# A nanobody against the RNA-binding domain of ribonuclease 3

A glutamate juts from a β-strand of this target, a negative charge beside a greasy stretch of valine, alanine and proline. The target is the double-stranded RNA-binding (DRBM) domain of ribonuclease 3 from Bordetella pertussis, and the binder is a 123-residue nanobody.

Target sequence: DAKTLLQEFLQGRKLALPQYTVVATHGAAHSQQFEVECAIPALEIKIVAPGASRRAAEQSAAKVALEAAQA

Starting nanobody: QVQLVESGGGLVQPGGSLRLSCAASGRLFRYQVINWVRQPPGKGLEWVSGIWVFIGEKVYADSVEGRFTIIRDNDKKMVYLQMTSLKTEDTAVYYCAKDLAPYSRDLVGLDSEGQGTQVTVSS

Modelled complex:
């Protein structure tokens, strides 16, 4: 999955692992949305992505962060 | 790094329109979340709208939904706020910012590069 791929990418470059933080939750109890920040300080990357669960938002943020790291 | 500069403010009459610009620089622009926030006179910061540039998803505060439109232009690295049906309560200094979750009302640590752009809605 994206979190694992990002971890492997960073470990291969001997960089610190990403830091994931839930920065917001919103919506009704039965349709909550989460927003997670994935930070990679060594690369000056901070990505915030939404998801229907904490895990989904983390995966989305990791996917975008990995693409940003390779750009 | 992405750097942001606001422009486009001015004096308009109630019911008028104005388009604010947020000029971004840096190769990571399309991976950012860009937000508009505003500070009315004598009040704290208020979140207005946000866009996940990578996916194009847009969100708005209830107070502006239907009147304001956030727009991205990836080629020019621009984010705009098209404002219509302006009201006196929209008077504020407007800032664009990164590193802020769109639904988060926590504006501590706001990463804004500019001095903002003044919008005044008055007869």
């Amino acid at each position: 999955d994206a979190k694992t791929l990002l971890q492997e990418f960073l470990q291969g470059r001997k960089l610190a692992l990403p830091q994931y933080t839930v920065v917001a939750t919103h919506g009704a109890a039965h349709s909550q949305q989460f927003e997670v920040e994935c930070a990679i300080p060594a690369l000056e990357i901070k990505i915030v992505a939404p998801g229907a669960s904490r895990r989904a938002a983390e995966q989305s943020a990791a996917k975008v962060a990995l693409e940003a790291a390779q750009a | 790094q992405v750097q942001l500069v606001e422009s486009g403010g001015g004096l308009v009459q109630p019911g008028g329109s104005l388009r604010l610009s947020c000029a971004a620089s840096g190769r990571l622009f399309r991976y950012q979340v860009i937000n508009w926030v505003r500070q009315p006179p004598g009040k704290g910061l208020e979140w207005v709208s946000g866009i996940w540039v990578f996916i194009g998803e847009k969100v708005y505060a209830d107070s502006v939904e239907g009147r304001f439109t956030i727009i991205r232009d990836n080629d020019k690295k621009m984010v705009y706020l098209q404002m219509t049906s302006l009201k006196t309560e929209d008077t504020a200094v407007y800032y664009c910012a990164k590193d802020l979750a769109p639904y988060s009302r926590d504006l501590v640590g706001l990463d804004s590069e500019g001095q903002g752009t003044q919008v005044t809605v008055s007869s």

All structures and effects here come from comparing computed models, and none is measured. Numbering runs sequentially along each chain and follows no antibody scheme. Each variant is built from and compared with the best design so far, called the reference.

## The acidic strand

A quick computed pass on Val33→Lys, Ala101→Arg and Tyr103→Phe suggests that together they help binding greatly. The binder's Val33 rested on target Val48, whereas Lys33 forms a salt bridge with that strand glutamate, Glu35. Arg101 trades alanine's packing on target Val23 and Glu35 for a salt bridge with Glu37, though it comes near the target's positive Lys46. Phe103 loses tyrosine's contacts with target His26 and Glu35.

The pose also shifts: binder Ile55 reaches target Val64, and binder Arg27 loses its hydrogen bond to the backbone of target Ala71. Charge pairing plausibly drives the gain, but no edit is isolated. This variant becomes the reference.

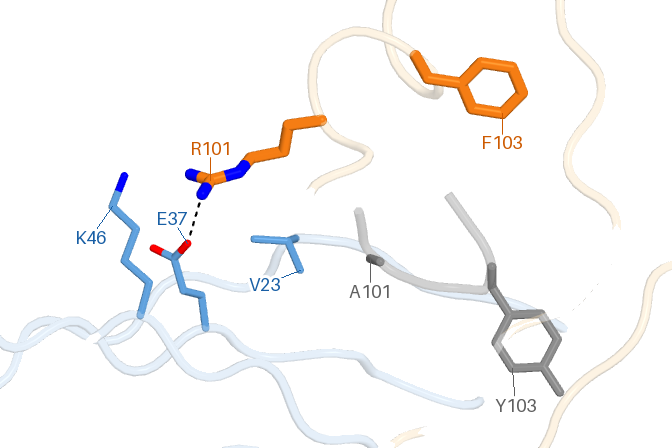
Ala101→Arg and Tyr103→Phe near target Val23, Glu37 and Lys46, with the old binder laid onto the new pose, old side chains gray, new ones orange and target residues blue. Dashes in these pictures mark polar contacts in a single prediction; only those that persist from model to model count as bonds in the text.

## The sheet face and the neighboring helix

Trp52→Asn, Phe54→Leu, Ile55→Asn and Arg101→Gln in the binder are predicted to weaken binding sharply. In the reference, Trp52 lies against target Glu35 and Pro50 and hydrogen-bonds to the backbone of Val48. Phe54 covers Val64 and Glu67 on the target's helix, with Ile55 alongside. The variant has no reliable pose, perhaps because it sheds hydrophobic surface and a salt bridge at once.

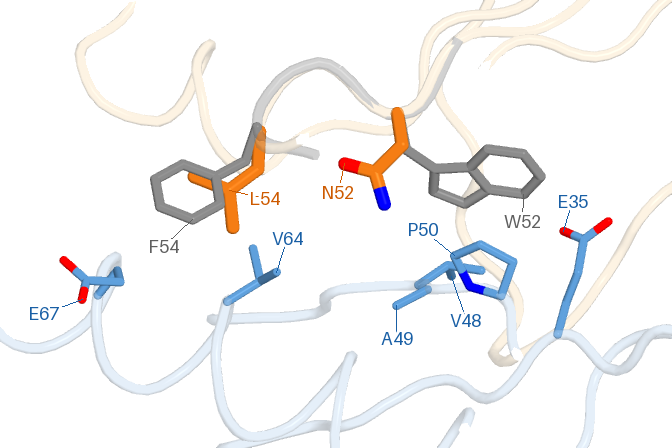
Trp52→Asn and Phe54→Leu, laid onto the reference pose, near target Glu35, Pro50, Val64 and Glu67.

Versus the reference, the variant with Gln32→Thr, Trp52→Tyr, Arg101→Ala and Phe103→Gly is predicted to be the weaker binder. Tyr52 looks comfortable, hydrogen-bonding to target Glu35 and covering Val48, Ala49 and Pro50. But Ala101 cannot pair with target Glu37, Thr32 loses a faint touch on target Lys46 and Ile47, and binder Ile55 slides from target Val64 to Pro50. Position 103 stays unengaged. The missing salt bridge is one suspect among several.

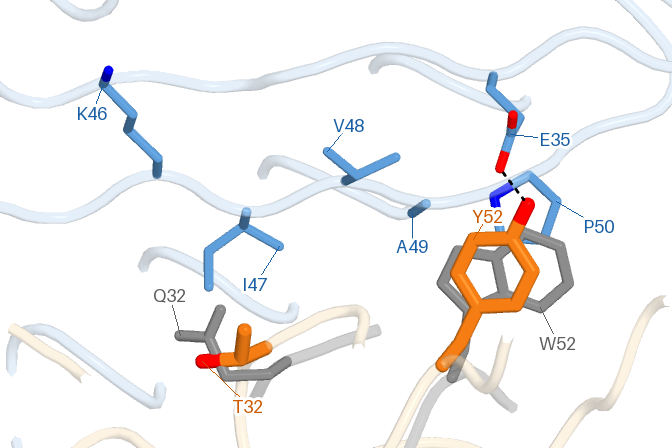
Trp52→Tyr and Gln32→Thr with target Glu35 and the stretch from Lys46 to Pro50.

In the computational screen, Trp52→Ile alone is predicted to weaken binding severely. The model no longer places the nanobody with confidence. Isoleucine is hydrophobic too, so greasiness seems insufficient: the surface by target Glu35 and Pro50 probably needs a broad, flat ring.

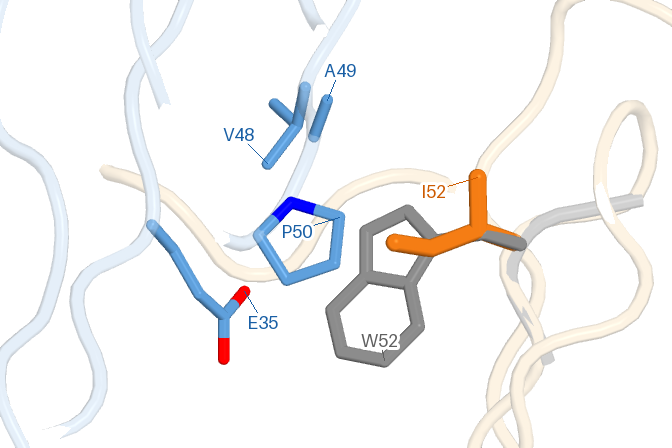
Trp52→Ile, laid onto the reference pose, beside target Glu35, Val48, Ala49 and Pro50.

A quick modelled look at Arg101→Ser suggests it hurts binding badly. The salt bridge with target Glu37 disappears, serine finds no lasting partner, and binder Ile55 again moves from target Val64 to Pro50. This single edit suggests that a long, positive side chain is worth having here, even near target Lys46.

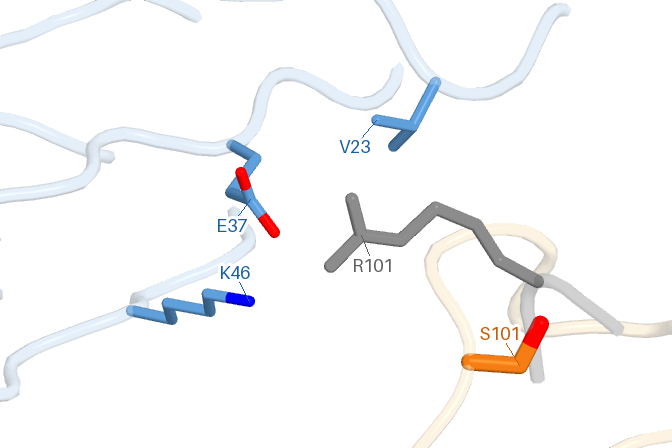
Arg101→Ser with target Val23, Glu37 and Lys46.

Together, Leu28→Asn, Phe54→Asp and Glu57→Ala in the binder greatly weaken predicted binding. Leu28 only grazed target Glu44, Ile45 and Ala68, while Glu57 hydrogen-bonded to target Gln33. No dependable pose emerges. An aspartate at 54 would remove the ring from the helix and put a negative charge near target Glu67, a plausible but unisolated cause.

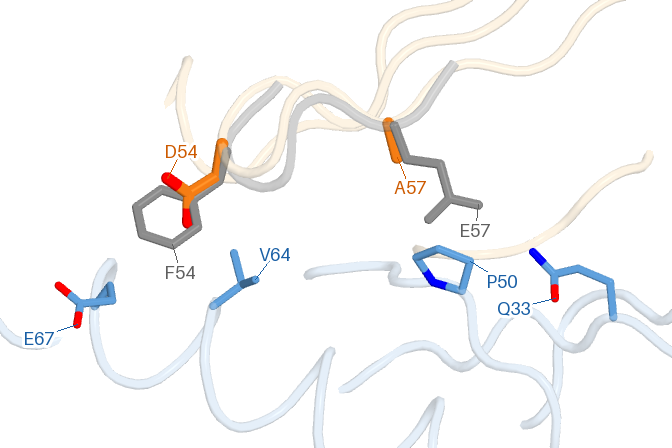
Glu57→Ala and Phe54→Asp, laid onto the reference pose, with target Gln33, Pro50, Val64 and Glu67.

Against the reference, the variant carrying Leu28→Val, Phe54→Arg, Ile55→Thr and Arg101→Leu is expected to bind far more weakly. Arginine at 54 could in principle pair with target Glu67, but the pose is too uncertain to tell. The variant replaces two hydrophobic side chains on target Val64 and removes the charge facing Glu37, so the blame cannot be divided.

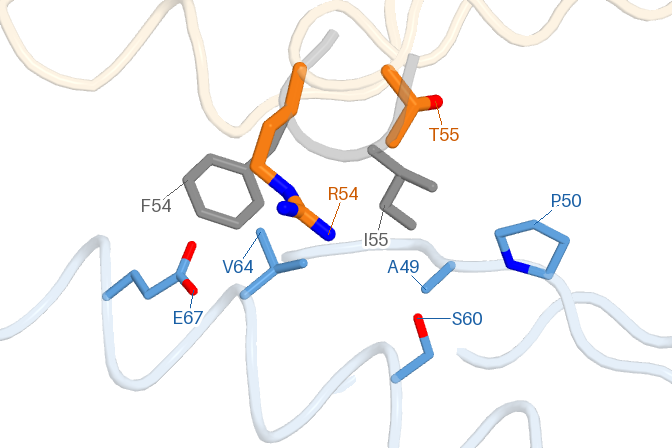
Phe54→Arg and Ile55→Thr near target Pro50, Ser60, Val64 and Glu67.

The screen predicts that Gln32→Asp, Arg101→Ala, Arg105→Glu and Val108→Leu weaken binding by a wide margin. Again the nanobody finds no convincing placement. Neither Arg105 nor Val108 had a stable target contact, but losing two positive charges and adding two negative ones probably suits this glutamate-rich site poorly.

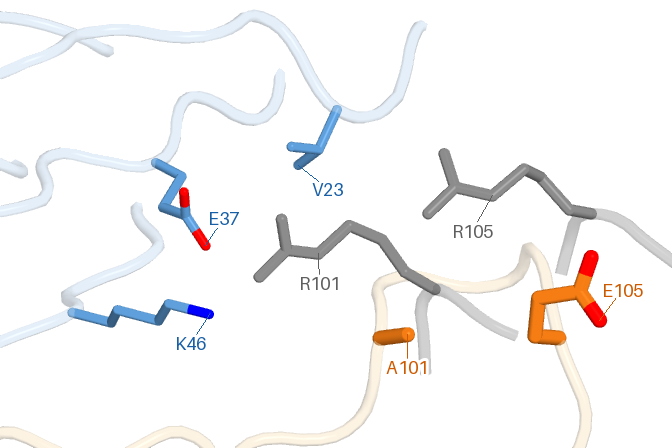
Arg101→Ala and Arg105→Glu with target Val23, Glu37 and Lys46.

On a quick computed pass, Trp52→Phe seems to help binding. Phenylalanine gives up the hydrogen bond to the backbone of target Val48, yet lies across Glu35, Val48, Ala49 and Pro50. Binder Ile55 shifts from target Val64 to Pro50, a move also seen in losing variants. The fit of the ring apparently matters more than the hydrogen bond. Phe52 joins the reference.

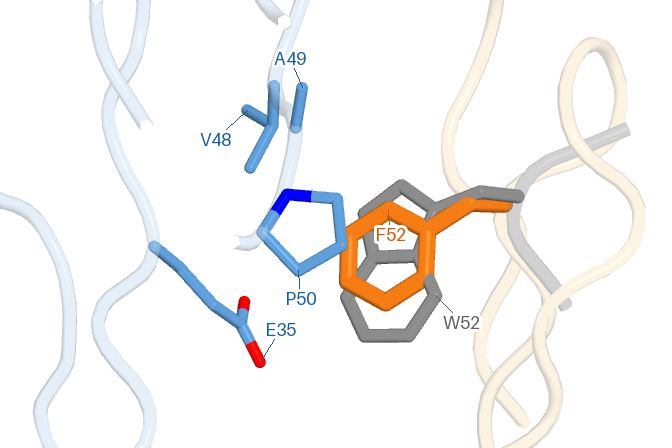
Trp52→Phe against target Glu35, Val48, Ala49 and Pro50.

Gly56→Asp in the binder weakens modelled binding. Neither residue touches the target consistently, so the contacts do not explain the loss. The loop may need glycine's backbone freedom, or the added charge may be unwelcome.

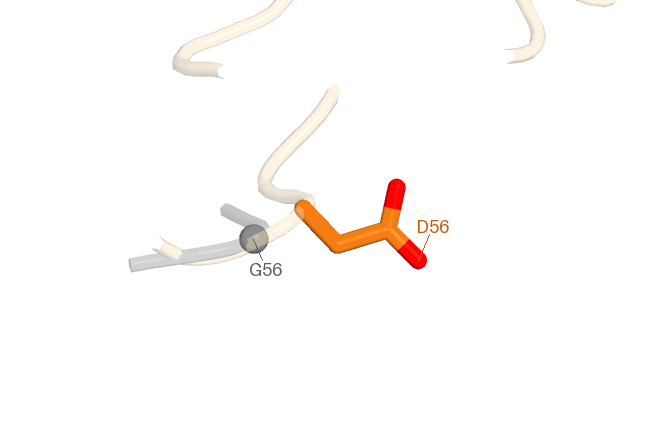
Gly56→Asp, with no target residue close enough to draw.

Versus the reference, the Tyr31→Phe variant is predicted to be about an equally good binder. Either ring sits against target Val64, Glu67, Ala68 and Ala71, so the hydroxyl appears dispensable. The reference is unchanged.

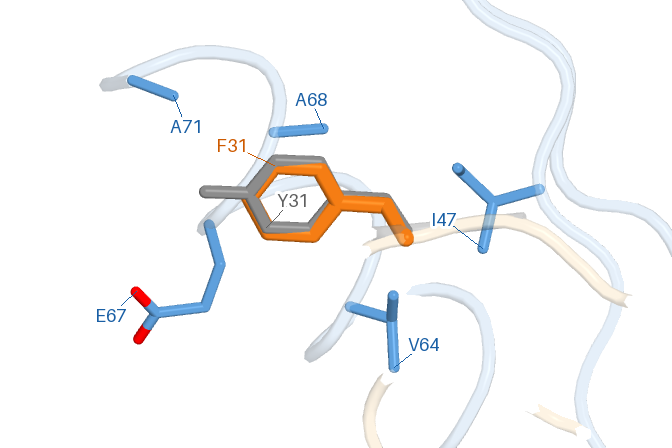
Tyr31→Phe among target Ile47, Val64, Glu67, Ala68 and Ala71.

In the screen, Tyr31→Phe, Lys33→Leu, Phe52→Tyr and Phe54→Gly are predicted to weaken binding heavily. Phe31 keeps its contacts, and Tyr52 stays on the sheet with a hydrogen bond to target Glu35. Leu33, however, leans on target Val48 instead of pairing with Glu35, and Gly54 only brushes target Val64. The lost salt bridge and lost ring are the likeliest costs, though neither is tested alone.

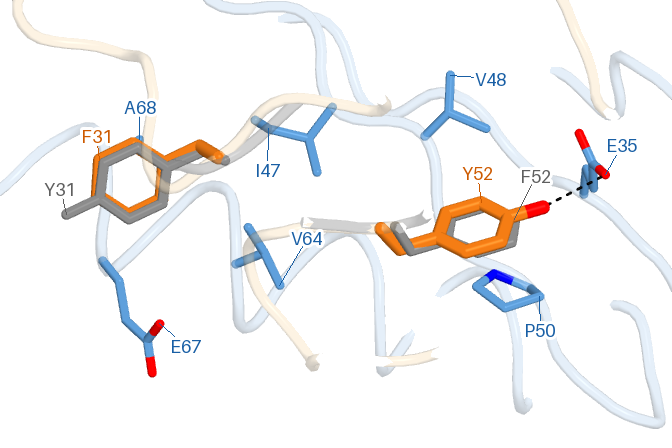
Tyr31→Phe and Phe52→Tyr with target Glu35, Val48, Pro50, Val64 and Glu67.

## The strand from Val22 to His26 and the target's nearby loop

A quick pass through the model suggests that Tyr31→Phe, Pro102→Val, Ser104→Asn and Arg105→Gly help binding. Positions 102, 104 and 105, in the nanobody's third binding loop, previously had no stable contact. Now Val102 makes backbone-to-backbone hydrogen bonds with target Val23 and Thr25 and rests on His26. Asn104 hydrogen-bonds through its backbone to target Thr25 and also bonds to target Gln32, while Gly105 grazes Thr25. Binder Phe103 settles onto target Val22 and Val23, and binder Trp47 onto His26.

Proline lacks a backbone NH, so replacing it may let the loop pair with the target like an extra strand. Phe31 keeps the same contacts and was neutral alone, which points to the loop edits without separating them. All four edits enter the reference.

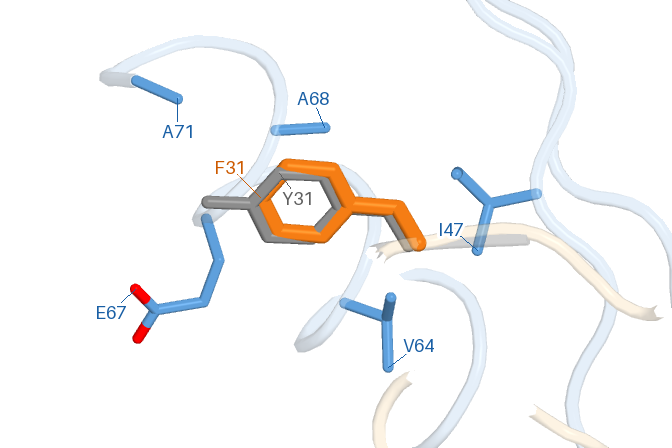
Tyr31→Phe beside target Ile47, Val64, Glu67, Ala68 and Ala71.

Asn104→Asp in the binder leaves predicted binding about as it is. The hydrogen bond to target Gln32 goes, but Asp104 has a backbone bond with target Thr25, suggesting that the side chain contributes little. Asn104 stays.

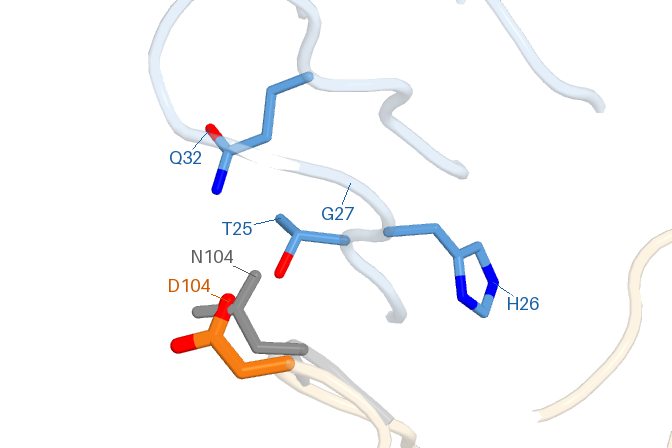
Asn104→Asp with target Thr25, His26, Gly27 and Gln32.

## Around the target's Pro50 and Thr25

Compared with the reference, the Glu57→Ala variant is expected to bind about equally well. In this reference Glu57 merely skims target Pro50, so alanine, which makes no lasting contact, has little to lose. The edit is not kept.

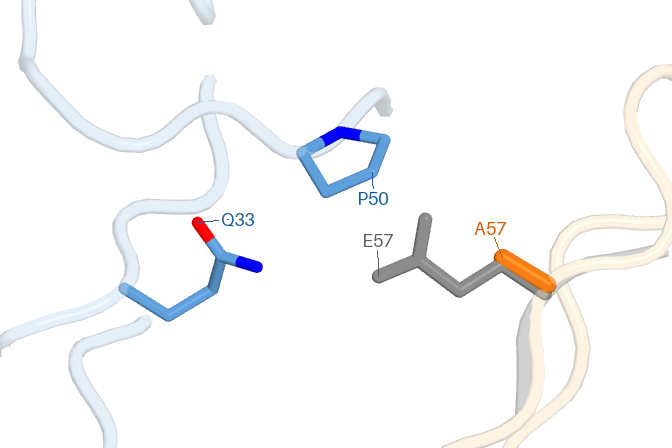
Glu57→Ala near target Gln33 and Pro50.

The screen predicts that Asn104→Arg leaves binding essentially unchanged. Arginine also loses the bond to target Gln32 while holding Thr25 through the backbone. Neutral, negative and positive side chains all fare alike here, as expected of a main-chain contact. The reference keeps Asn104.

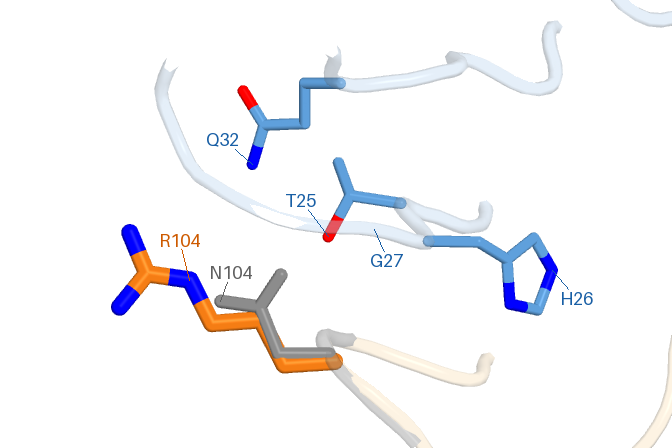
Asn104→Arg with target Thr25, His26, Gly27 and Gln32.

A quick computed check of Phe52→His, Phe54→Gly, Glu57→Ala and Gly109→Ala suggests they hurt binding. His52 retains the sheet packing and adds hydrogen bonds to target Glu35 and the Val48 backbone, and binder Val59 reaches target His26. Ala57 skims target Pro50, and position 109 remains unengaged. Gly54, though, lets go of target Val64 and Glu67. That is the most visible loss, although the other edits may contribute.

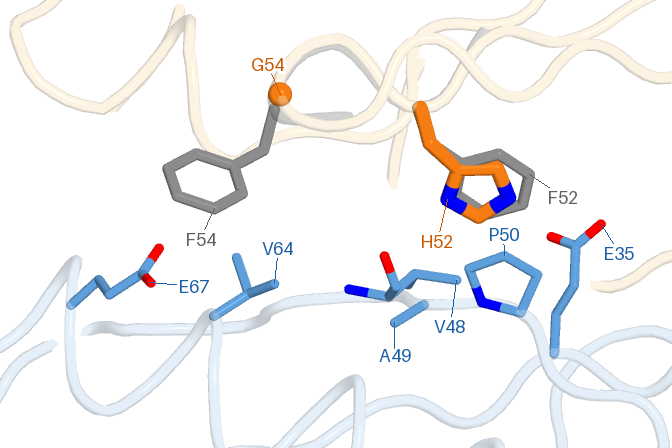
Phe52→His and Phe54→Gly with target Glu35, Val48, Pro50, Val64 and Glu67.

## The whole interface

The best design carries Tyr31→Phe, Val33→Lys, Trp52→Phe, Ala101→Arg, Pro102→Val, Tyr103→Phe, Ser104→Asn and Arg105→Gly. It is predicted to bind far better than the start, with a confidently modelled interface.

Final nanobody: QVQLVESGGGLVQPGGSLRLSCAASGRLFRFQKINWVRQPPGKGLEWVSGIFVFIGEKVYADSVEGRFTIIRDNDKKMVYLQMTSLKTEDTAVYYCAKDLRVFNGDLVGLDSEGQGTQVTVSS

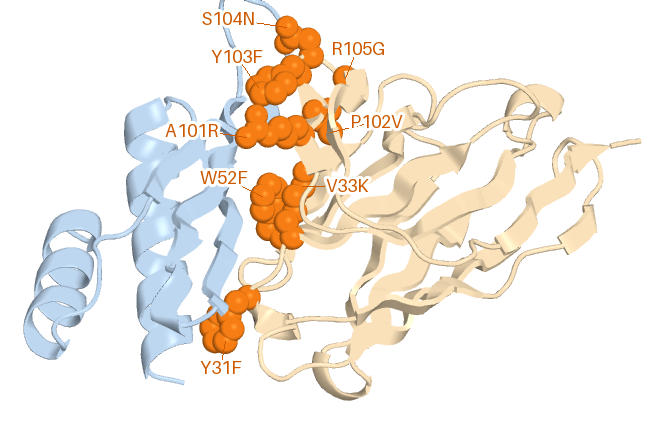
The final complex, with the target pale blue, the binder pale orange and side chains that differ from the start as orange spheres.

The predictions favor a binder with an aromatic ring at 52 over the target's Glu35 and Val48 to Pro50, where phenylalanine beats tryptophan and isoleucine does far worse. On the target's helix, they accept either tyrosine or phenylalanine at binder position 31 and favor keeping Phe54. Every variant replacing that ring loses, though always alongside other edits.

They also favor positive side chains at binder positions 33 and 101. Lys33 pairs with target Glu35. Arg101 pairs with target Glu37 when first introduced but rests on Val23 in the final model, so its length may count as well as its charge. Binder residues 102 to 104 do best with a backbone free to bond along target Val23 to Thr25, with Phe103 lying on that strand and Trp47 against target His26. The side chains at binder positions 57 and 104 have room to vary.

The predictions disfavor losing the rings at 52 and 54, shortening Arg101, putting aspartate at 56 and, probably, keeping proline at 102. Added negative charge facing the target's glutamates also looks risky, especially as binder Asp99 already sits close to target Glu37.